Side-chain replacements in a nanobody against an Ig-like domain-containing protein

The target is an Ig-like domain-containing protein from Laurasiatheria.

Target sequence: AGIRLTRPSLPALCLSRALHAQHGVLPRPSIWAEPGPVIPWGQPVNIVCQGPAESATFRLEKKGTSSYKDEENPGQETQARFTIAKVDEDTAGLYHCRYHTYASWSEPSEDLKLEVTGEDR

Starting nanobody, numbered sequentially like the target: QVQLVESGGGLVQAGGSLTLSCVASGRTDDIYITGWFRQAPGKEREFVAAILWSAGRTNYADSVKGRFTISRDDAKNTVYLQMNSLKPEETAVYYCAAIARSPSHGSGGEYDYWGQGTQVTVSS

The predicted pose of the binder on its target:
Amino acid sequence: AGIRLTRPSLPALCLSRALHAQHGVLPRPSIWAEPGPVIPWGQPVNIVCQGPAESATFRLEKKGTSSYKDEENPGQETQARFTIAKVDEDTAGLYHCRYHTYASWSEPSEDLKLEVTGEDR
Amino acid sequence: QVQLVESGGGLVQAGGSLTLSCVASGRTDDIYITGWFRQAPGKEREFVAAILWSAGRTNYADSVKGRFTISRDDAKNTVYLQMNSLKPEETAVYYCAAIARSPSHGSGGEYDYWGQGTQVTVSS
């Protein structure tokens, strides 16, 4: 049924709409910023990723880079909080998150755009 | 790097039991998750079960819940898959795989290390 769609680990083999189509359509995680997505220079922000309690790991990714941060979920938490203690010019950009099901990664969340305001110090 | 070697496959009657072993060597302190996958002839490889090394949490494909148990022996760097009440459709090559904390290529969180597989044949 729900067949896994191509990503670089290519080819695959068969699919779209289906695999099975199945399997595999995990719900996308939710993502947001606390206190919000526009943050003054030097202030903290939490980026929150929400997914199923059965998630093994939550991953935060920044678009345009190869870097990521993982938060292991040894309990049954539905949220991971990724703290940036003092935002700076490198903090701005587009972020998304994923969770790992022990079998594979979920599709990414919607993009979260972080903006940093104010002057550098 | 991590090397994985499976053993314990063989021929078993439907309804029977079999235990597979996966011995890890090399940089075993870097292992995050170890899982079992299987591939029947003409089908895509599918997830069976996995265990988180640090906390021992496990996860199972729906088709095997209640019949298969994954476990780990730290002293031997070995992960086991106990398979009970086996069905003919579970005939497949079973692969041990691991996710390392330090990625060897690309990003972490991928099953980058795989054994050569062990054949399980369940007769009617």

All structures and binding outcomes here are computed predictions, with no experimental measurements behind them.

Design 1. Changing the binder's Tyr32 to Phe, in CDR1, probably makes a worse binder. In the baseline, which is the starting nanobody, Tyr32 hydrogen-bonds to the target's Thr57 and Ala56 backbone and lies against its Glu72. Phe keeps the ring but lacks the hydroxyl, and the variant has no reliable pose, suggesting that these hydrogen bonds matter.

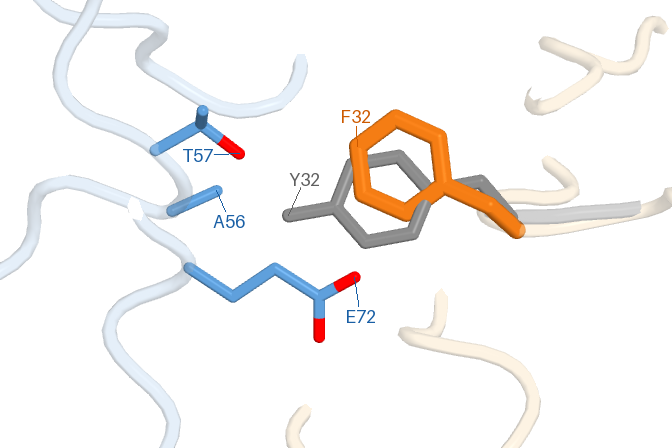
Tyr32 to Phe near target Ala56, Thr57 and Glu72, with the old side chain gray, the new one orange and target residues blue. The close-ups each come from a single predicted structure, whose polar contacts are dashed; the text counts only contacts that most of the models share.

Design 2. With Glu110 to Tyr in CDR3, the predicted interaction is undermined. Glu110 only grazes the target's Trp105. An aromatic ring could in principle stack there, but no dependable complex emerges, and so faint an original contact does not explain the loss.

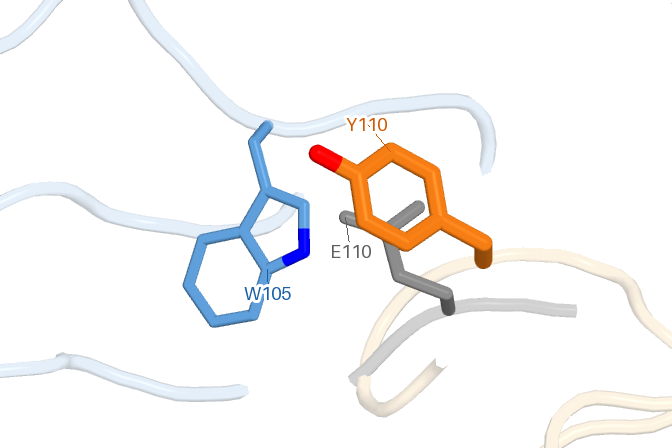
Glu110 to Tyr beside target Trp105.

Design 3. The Tyr111 to Trp form of the binder is expected to grip the target far less tightly. Tyr111, in CDR3, rests against the target's loop residue Tyr102 and hydrogen-bonds to its backbone. Trp is larger and carries its hydrogen-bond donor elsewhere on the ring, so it probably cannot reproduce both contacts. Its placement on the target is uncertain.

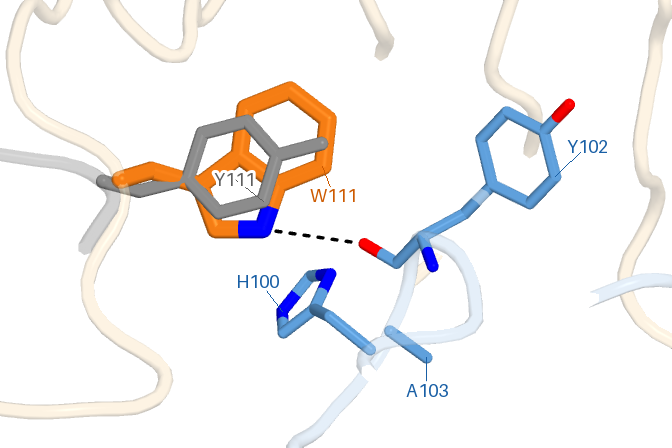
Tyr111 to Trp near target His100, Tyr102 and Ala103.

Design 4. The Tyr111 to Asn variant is severely impaired in predicted binding, with no trustworthy pose. Asn can form hydrogen bonds, but it is probably too short to reach the backbone of target Tyr102 and has no ring to lay against that residue.

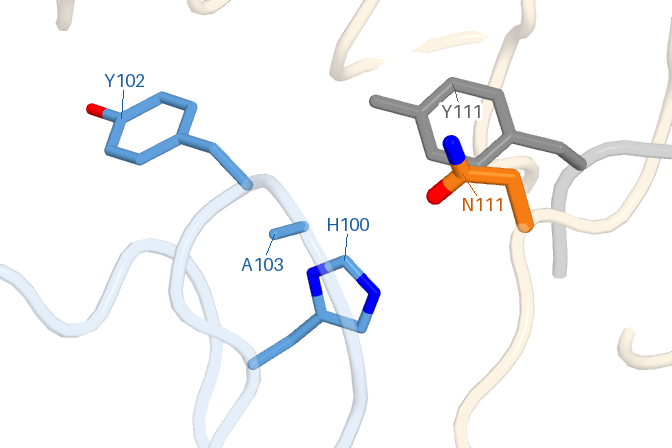
Tyr111 to Asn near target His100, Tyr102 and Ala103.

Design 5. Gly109 to Asp, in CDR3, is predicted to weaken binding. The Gly109 backbone hydrogen-bonds to the target's His100 and Trp105, whereas Asp only brushes Trp105. The binder's Gly108 also loses its bonds to target Arg59 and Tyr68, and Tyr32 its bond to Ala56. Tyr32 gains contacts with target Thr57 and Asp70, and the binder's Ser54 bonds to Glu72, but these apparently do not compensate. A side chain here seems to disturb the loop's close approach.

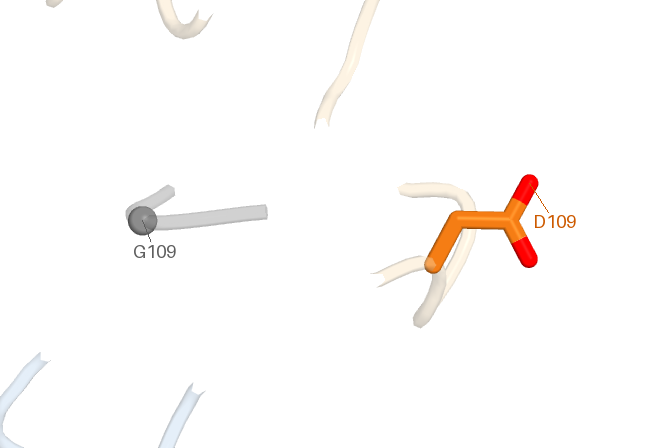
Gly109 to Asp, with no target residue near enough to be drawn.

Design 6. With Tyr111 to Leu in place, the binder is modelled to bind much more loosely and has no convincing pose. Leu offers a hydrophobic surface but no side-chain hydrogen bond to the backbone of target Tyr102. Hydrophobicity alone appears insufficient.

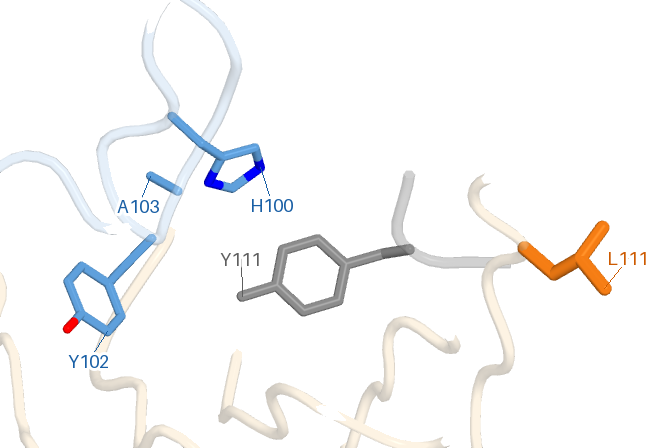
Tyr111 to Leu, overlaid near target His100, Tyr102 and Ala103.

Design 7. Arg101 to Leu, in CDR3, probably gives a poorer binder. Arg101 lies against Glu72, on a target strand, and forms a salt bridge with it. Leu cannot pair with that carboxylate, a plausible reason why the variant finds no settled position.

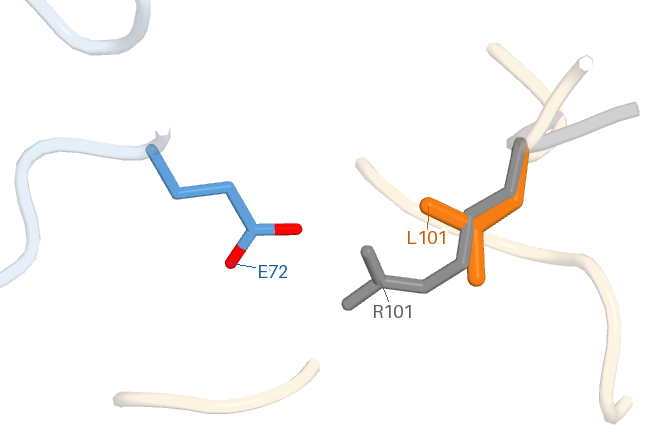
Arg101 to Leu, overlaid near target Glu72.

Design 8. Owing to Pro103 to Ala, also in CDR3, the computed interaction is weakened and the pose becomes unreliable. Pro103 has no lasting contact with the target, so contacts do not account for this. Proline restricts the backbone and may help hold the loop in shape.

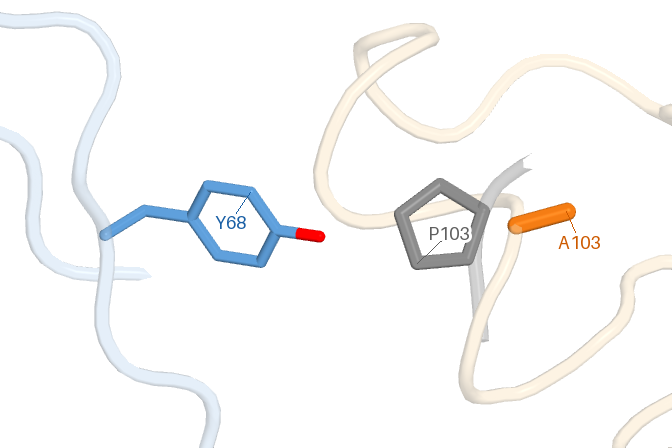
Pro103 to Ala, overlaid near target Tyr68.

Design 9. The Ala50 to Val form is predicted to hold the target far less tightly. Ala50, in CDR2, sits against target Tyr102, which the binder's Ile33, Phe47, Asn59 and Tyr111 also surround. Val yields no credible complex, and its two extra methyl groups probably crowd the space this tyrosine occupies.

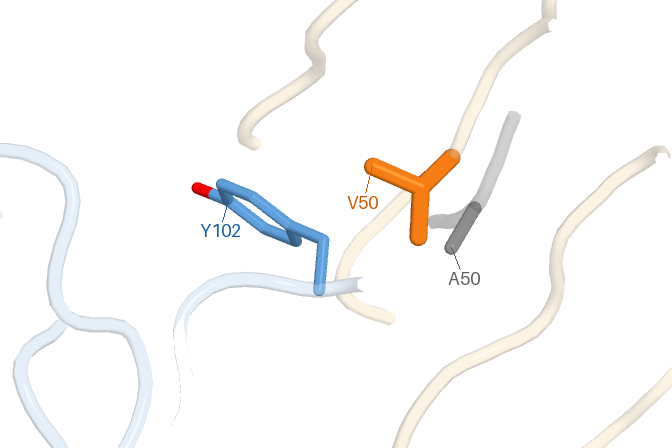
Ala50 to Val beside target Tyr102.

Design 10. For the Tyr32 to Lys variant, predicted binding is impaired. Lys might be attracted to the target's nearby Asp70 and Glu72, but no firm pose results. A flexible, charged chain seems a poor substitute for a rigid ring that presents a hydroxyl to target Ala56 and Thr57.

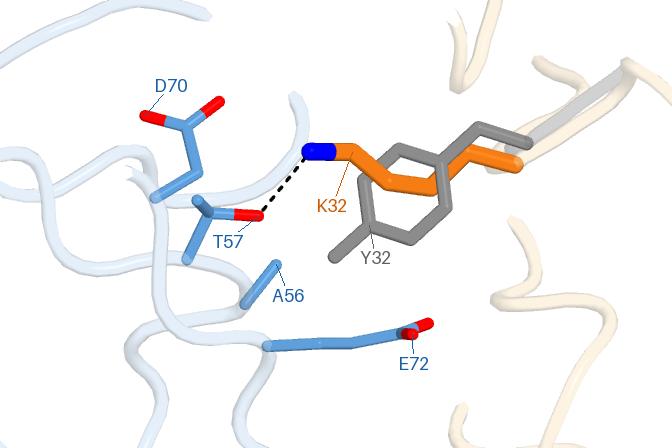
Tyr32 to Lys near target Ala56, Thr57, Asp70 and Glu72.

Design 11. In the calculations, Gly108 to Glu weakens binding and leaves the pose in doubt. This CDR3 glycine hydrogen-bonds through its backbone to the target's Arg59 and Tyr68. Although Glu could pair with Arg59, adding a side chain may cost the close fit that those bonds require.

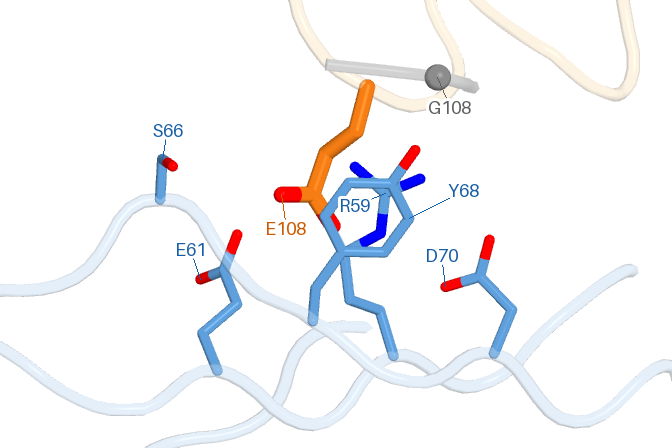
Gly108 to Glu, overlaid near target Arg59, Glu61, Ser66, Tyr68 and Asp70.

Design 12. Once Gly108 to Asp is made, the binder is expected to bind far more loosely, again without a dependable pose. The shorter acid holds its charge nearer the backbone that bonded to target Arg59 and Tyr68. Both results suggest that glycine's compactness and flexibility are worth more here than a possible salt bridge.

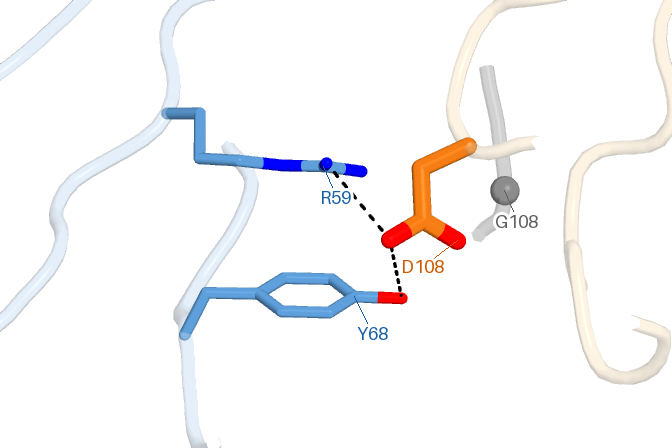
Gly108 to Asp near target Arg59 and Tyr68.

Design 13. Pro103 to Arg probably makes a weaker binder. Where proline had no steady partner, Arg makes only glancing contact with target Asp70, and the binder's Gly108 loses its bond to target Tyr68. As with Ala, this is consistent with proline supporting the shape of CDR3.

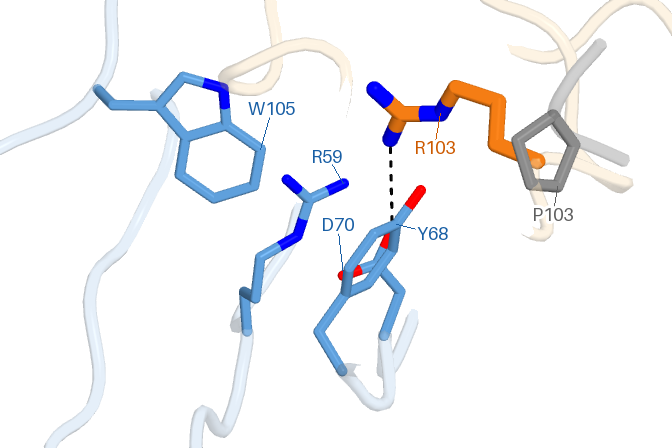
Pro103 to Arg near target Arg59, Tyr68, Asp70 and Trp105.

Design 14. With Ser107 to Leu in CDR3, the predicted interaction is about as strong as before. Ser107 rests on target Tyr68, while Leu only skims Tyr68 and Arg59. The binder shifts, gaining a bond from its Ser54 to target Glu72 but losing those from Tyr32 to Ala56 and Gly108 to Tyr68. Hydrophobic bulk brings no evident benefit, and the starting nanobody remains the baseline.

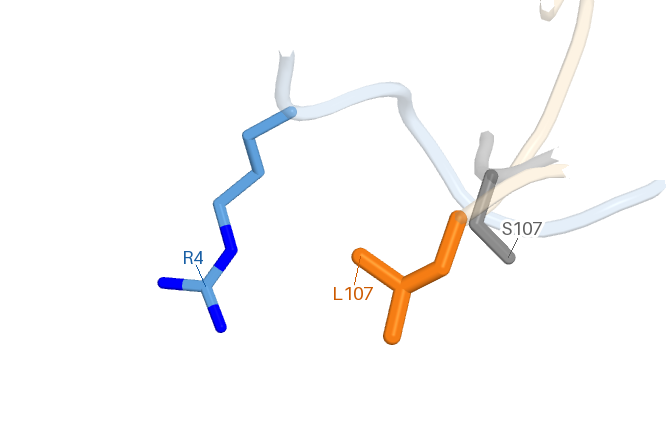
Ser107 to Leu, with target Arg4 drawn.

Design 15. The Tyr32 to Asn form is modelled to grip the target less tightly. Asn retains the hydrogen bond to target Thr57 and the contact with Glu72, but not the bond to the Ala56 backbone. The pose moves, and the binder's Gly108 loses both its hydrogen bonds, while its Ser54, Ile99 and Ser102 gain contacts with target Glu72, His100 and Tyr68, respectively. The shorter side chain may preserve part of tyrosine's role at the expense of the fit elsewhere.

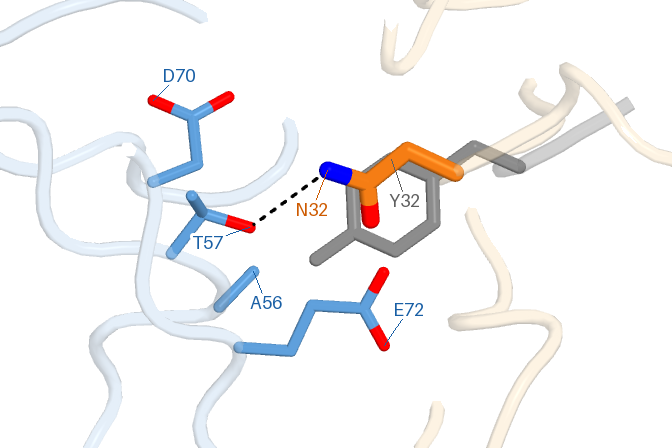
Tyr32 to Asn near target Ala56, Thr57, Asp70 and Glu72.

Design 16. The Ser107 to Arg variant is improved in predicted binding. Arg keeps serine's contact with target Tyr68 and adds a salt bridge to Glu61 and a hydrogen bond to the Ser66 backbone. It also comes near the target's positively charged Arg59, but the new bonds apparently outweigh any repulsion. Since Leu made little difference, the gain probably comes from polar reach more than size. This design becomes the baseline.

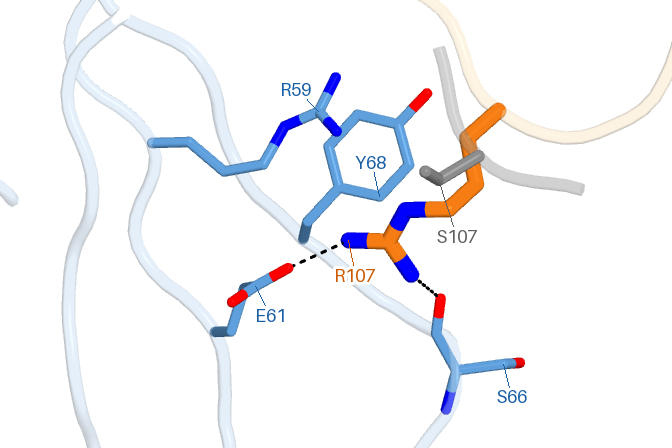
Ser107 to Arg near target Arg59, Glu61, Ser66 and Tyr68.

Design 17. On the baseline carrying Arg107, Tyr111 to Ile is predicted to weaken binding sharply, and no reliable complex forms. Ile has neither the ring nor the hydroxyl that engage target Tyr102. Together with Trp, Asn and Leu, it suggests that this site needs tyrosine's particular shape and hydrogen bond at once.

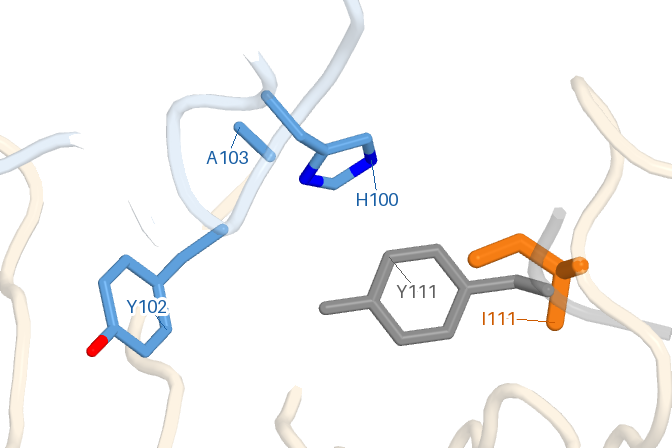
Tyr111 to Ile, overlaid near target His100, Tyr102 and Ala103.

Design 18. With Arg57 to Asn in CDR2, the binder is predicted to bind much more tightly. In the baseline, Arg57 hydrogen-bonds to the backbone of target Ala53 and Asn73 and lies against Pro74 and Gln76. Asn instead concentrates on Pro74, both touching it and bonding to its backbone. Elsewhere, the binder's Ile33 loses contact with target Tyr102, and its Glu110 loses a hydrogen bond that it makes to Trp105 in this baseline. The contacts alone do not explain so large a gain, though a short, neutral side chain may settle against this target loop more easily than a long, flexible one. The replacement is kept.

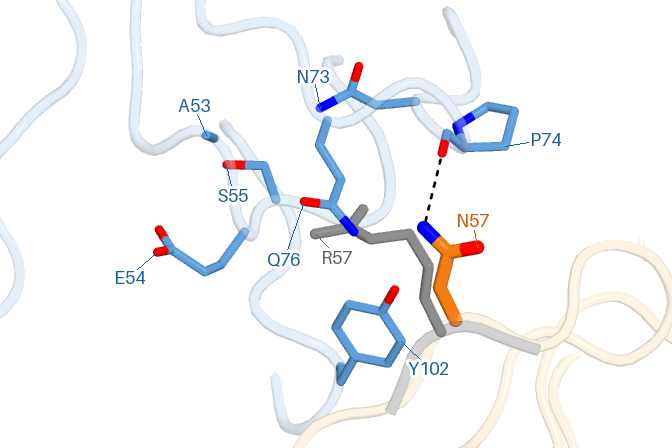
Arg57 to Asn near target Ala53, Glu54, Ser55, Asn73, Pro74, Gln76 and Tyr102.

The best design overall combines Ser107 to Arg with Arg57 to Asn. Its interface is modelled with confidence, and its predicted binding is far better than that of the starting nanobody.

Final sequence: QVQLVESGGGLVQAGGSLTLSCVASGRTDDIYITGWFRQAPGKEREFVAAILWSAGNTNYADSVKGRFTISRDDAKNTVYLQMNSLKPEETAVYYCAAIARSPSHGRGGEYDYWGQGTQVTVSS

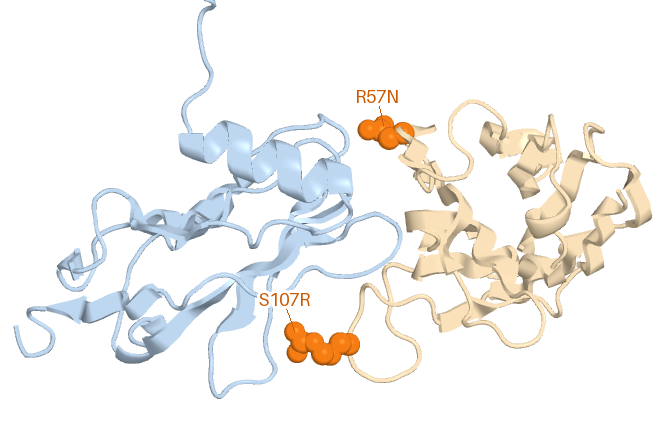
The final complex, with the target pale blue, the binder pale orange and the side chains that differ from the start as orange spheres.

The predictions favor a binder that closely surrounds the target's Tyr102, using Phe47, Ala50, Leu52, Asn59 and Tyr111. Binder position 111 prefers tyrosine, and position 50 a side chain as small as alanine. Along the target's strands, they favor Tyr32 for hydrogen bonds to Ala56 and Thr57, Arg101 for a salt bridge to Glu72, and Arg107 for another to Glu61. Against the target's Pro74, the short, neutral Asn57 is preferred to arginine.

In CDR3, the predictions also favor keeping Pro103, Glu110 and the glycines at 108 and 109, whose backbones bond to target Arg59, Tyr68 and Trp105. The changes to avoid are acidic side chains in place of those glycines, extra bulk at 50, loss of the positive charge at 101, and replacement of Tyr32 or Tyr111, even with another aromatic residue.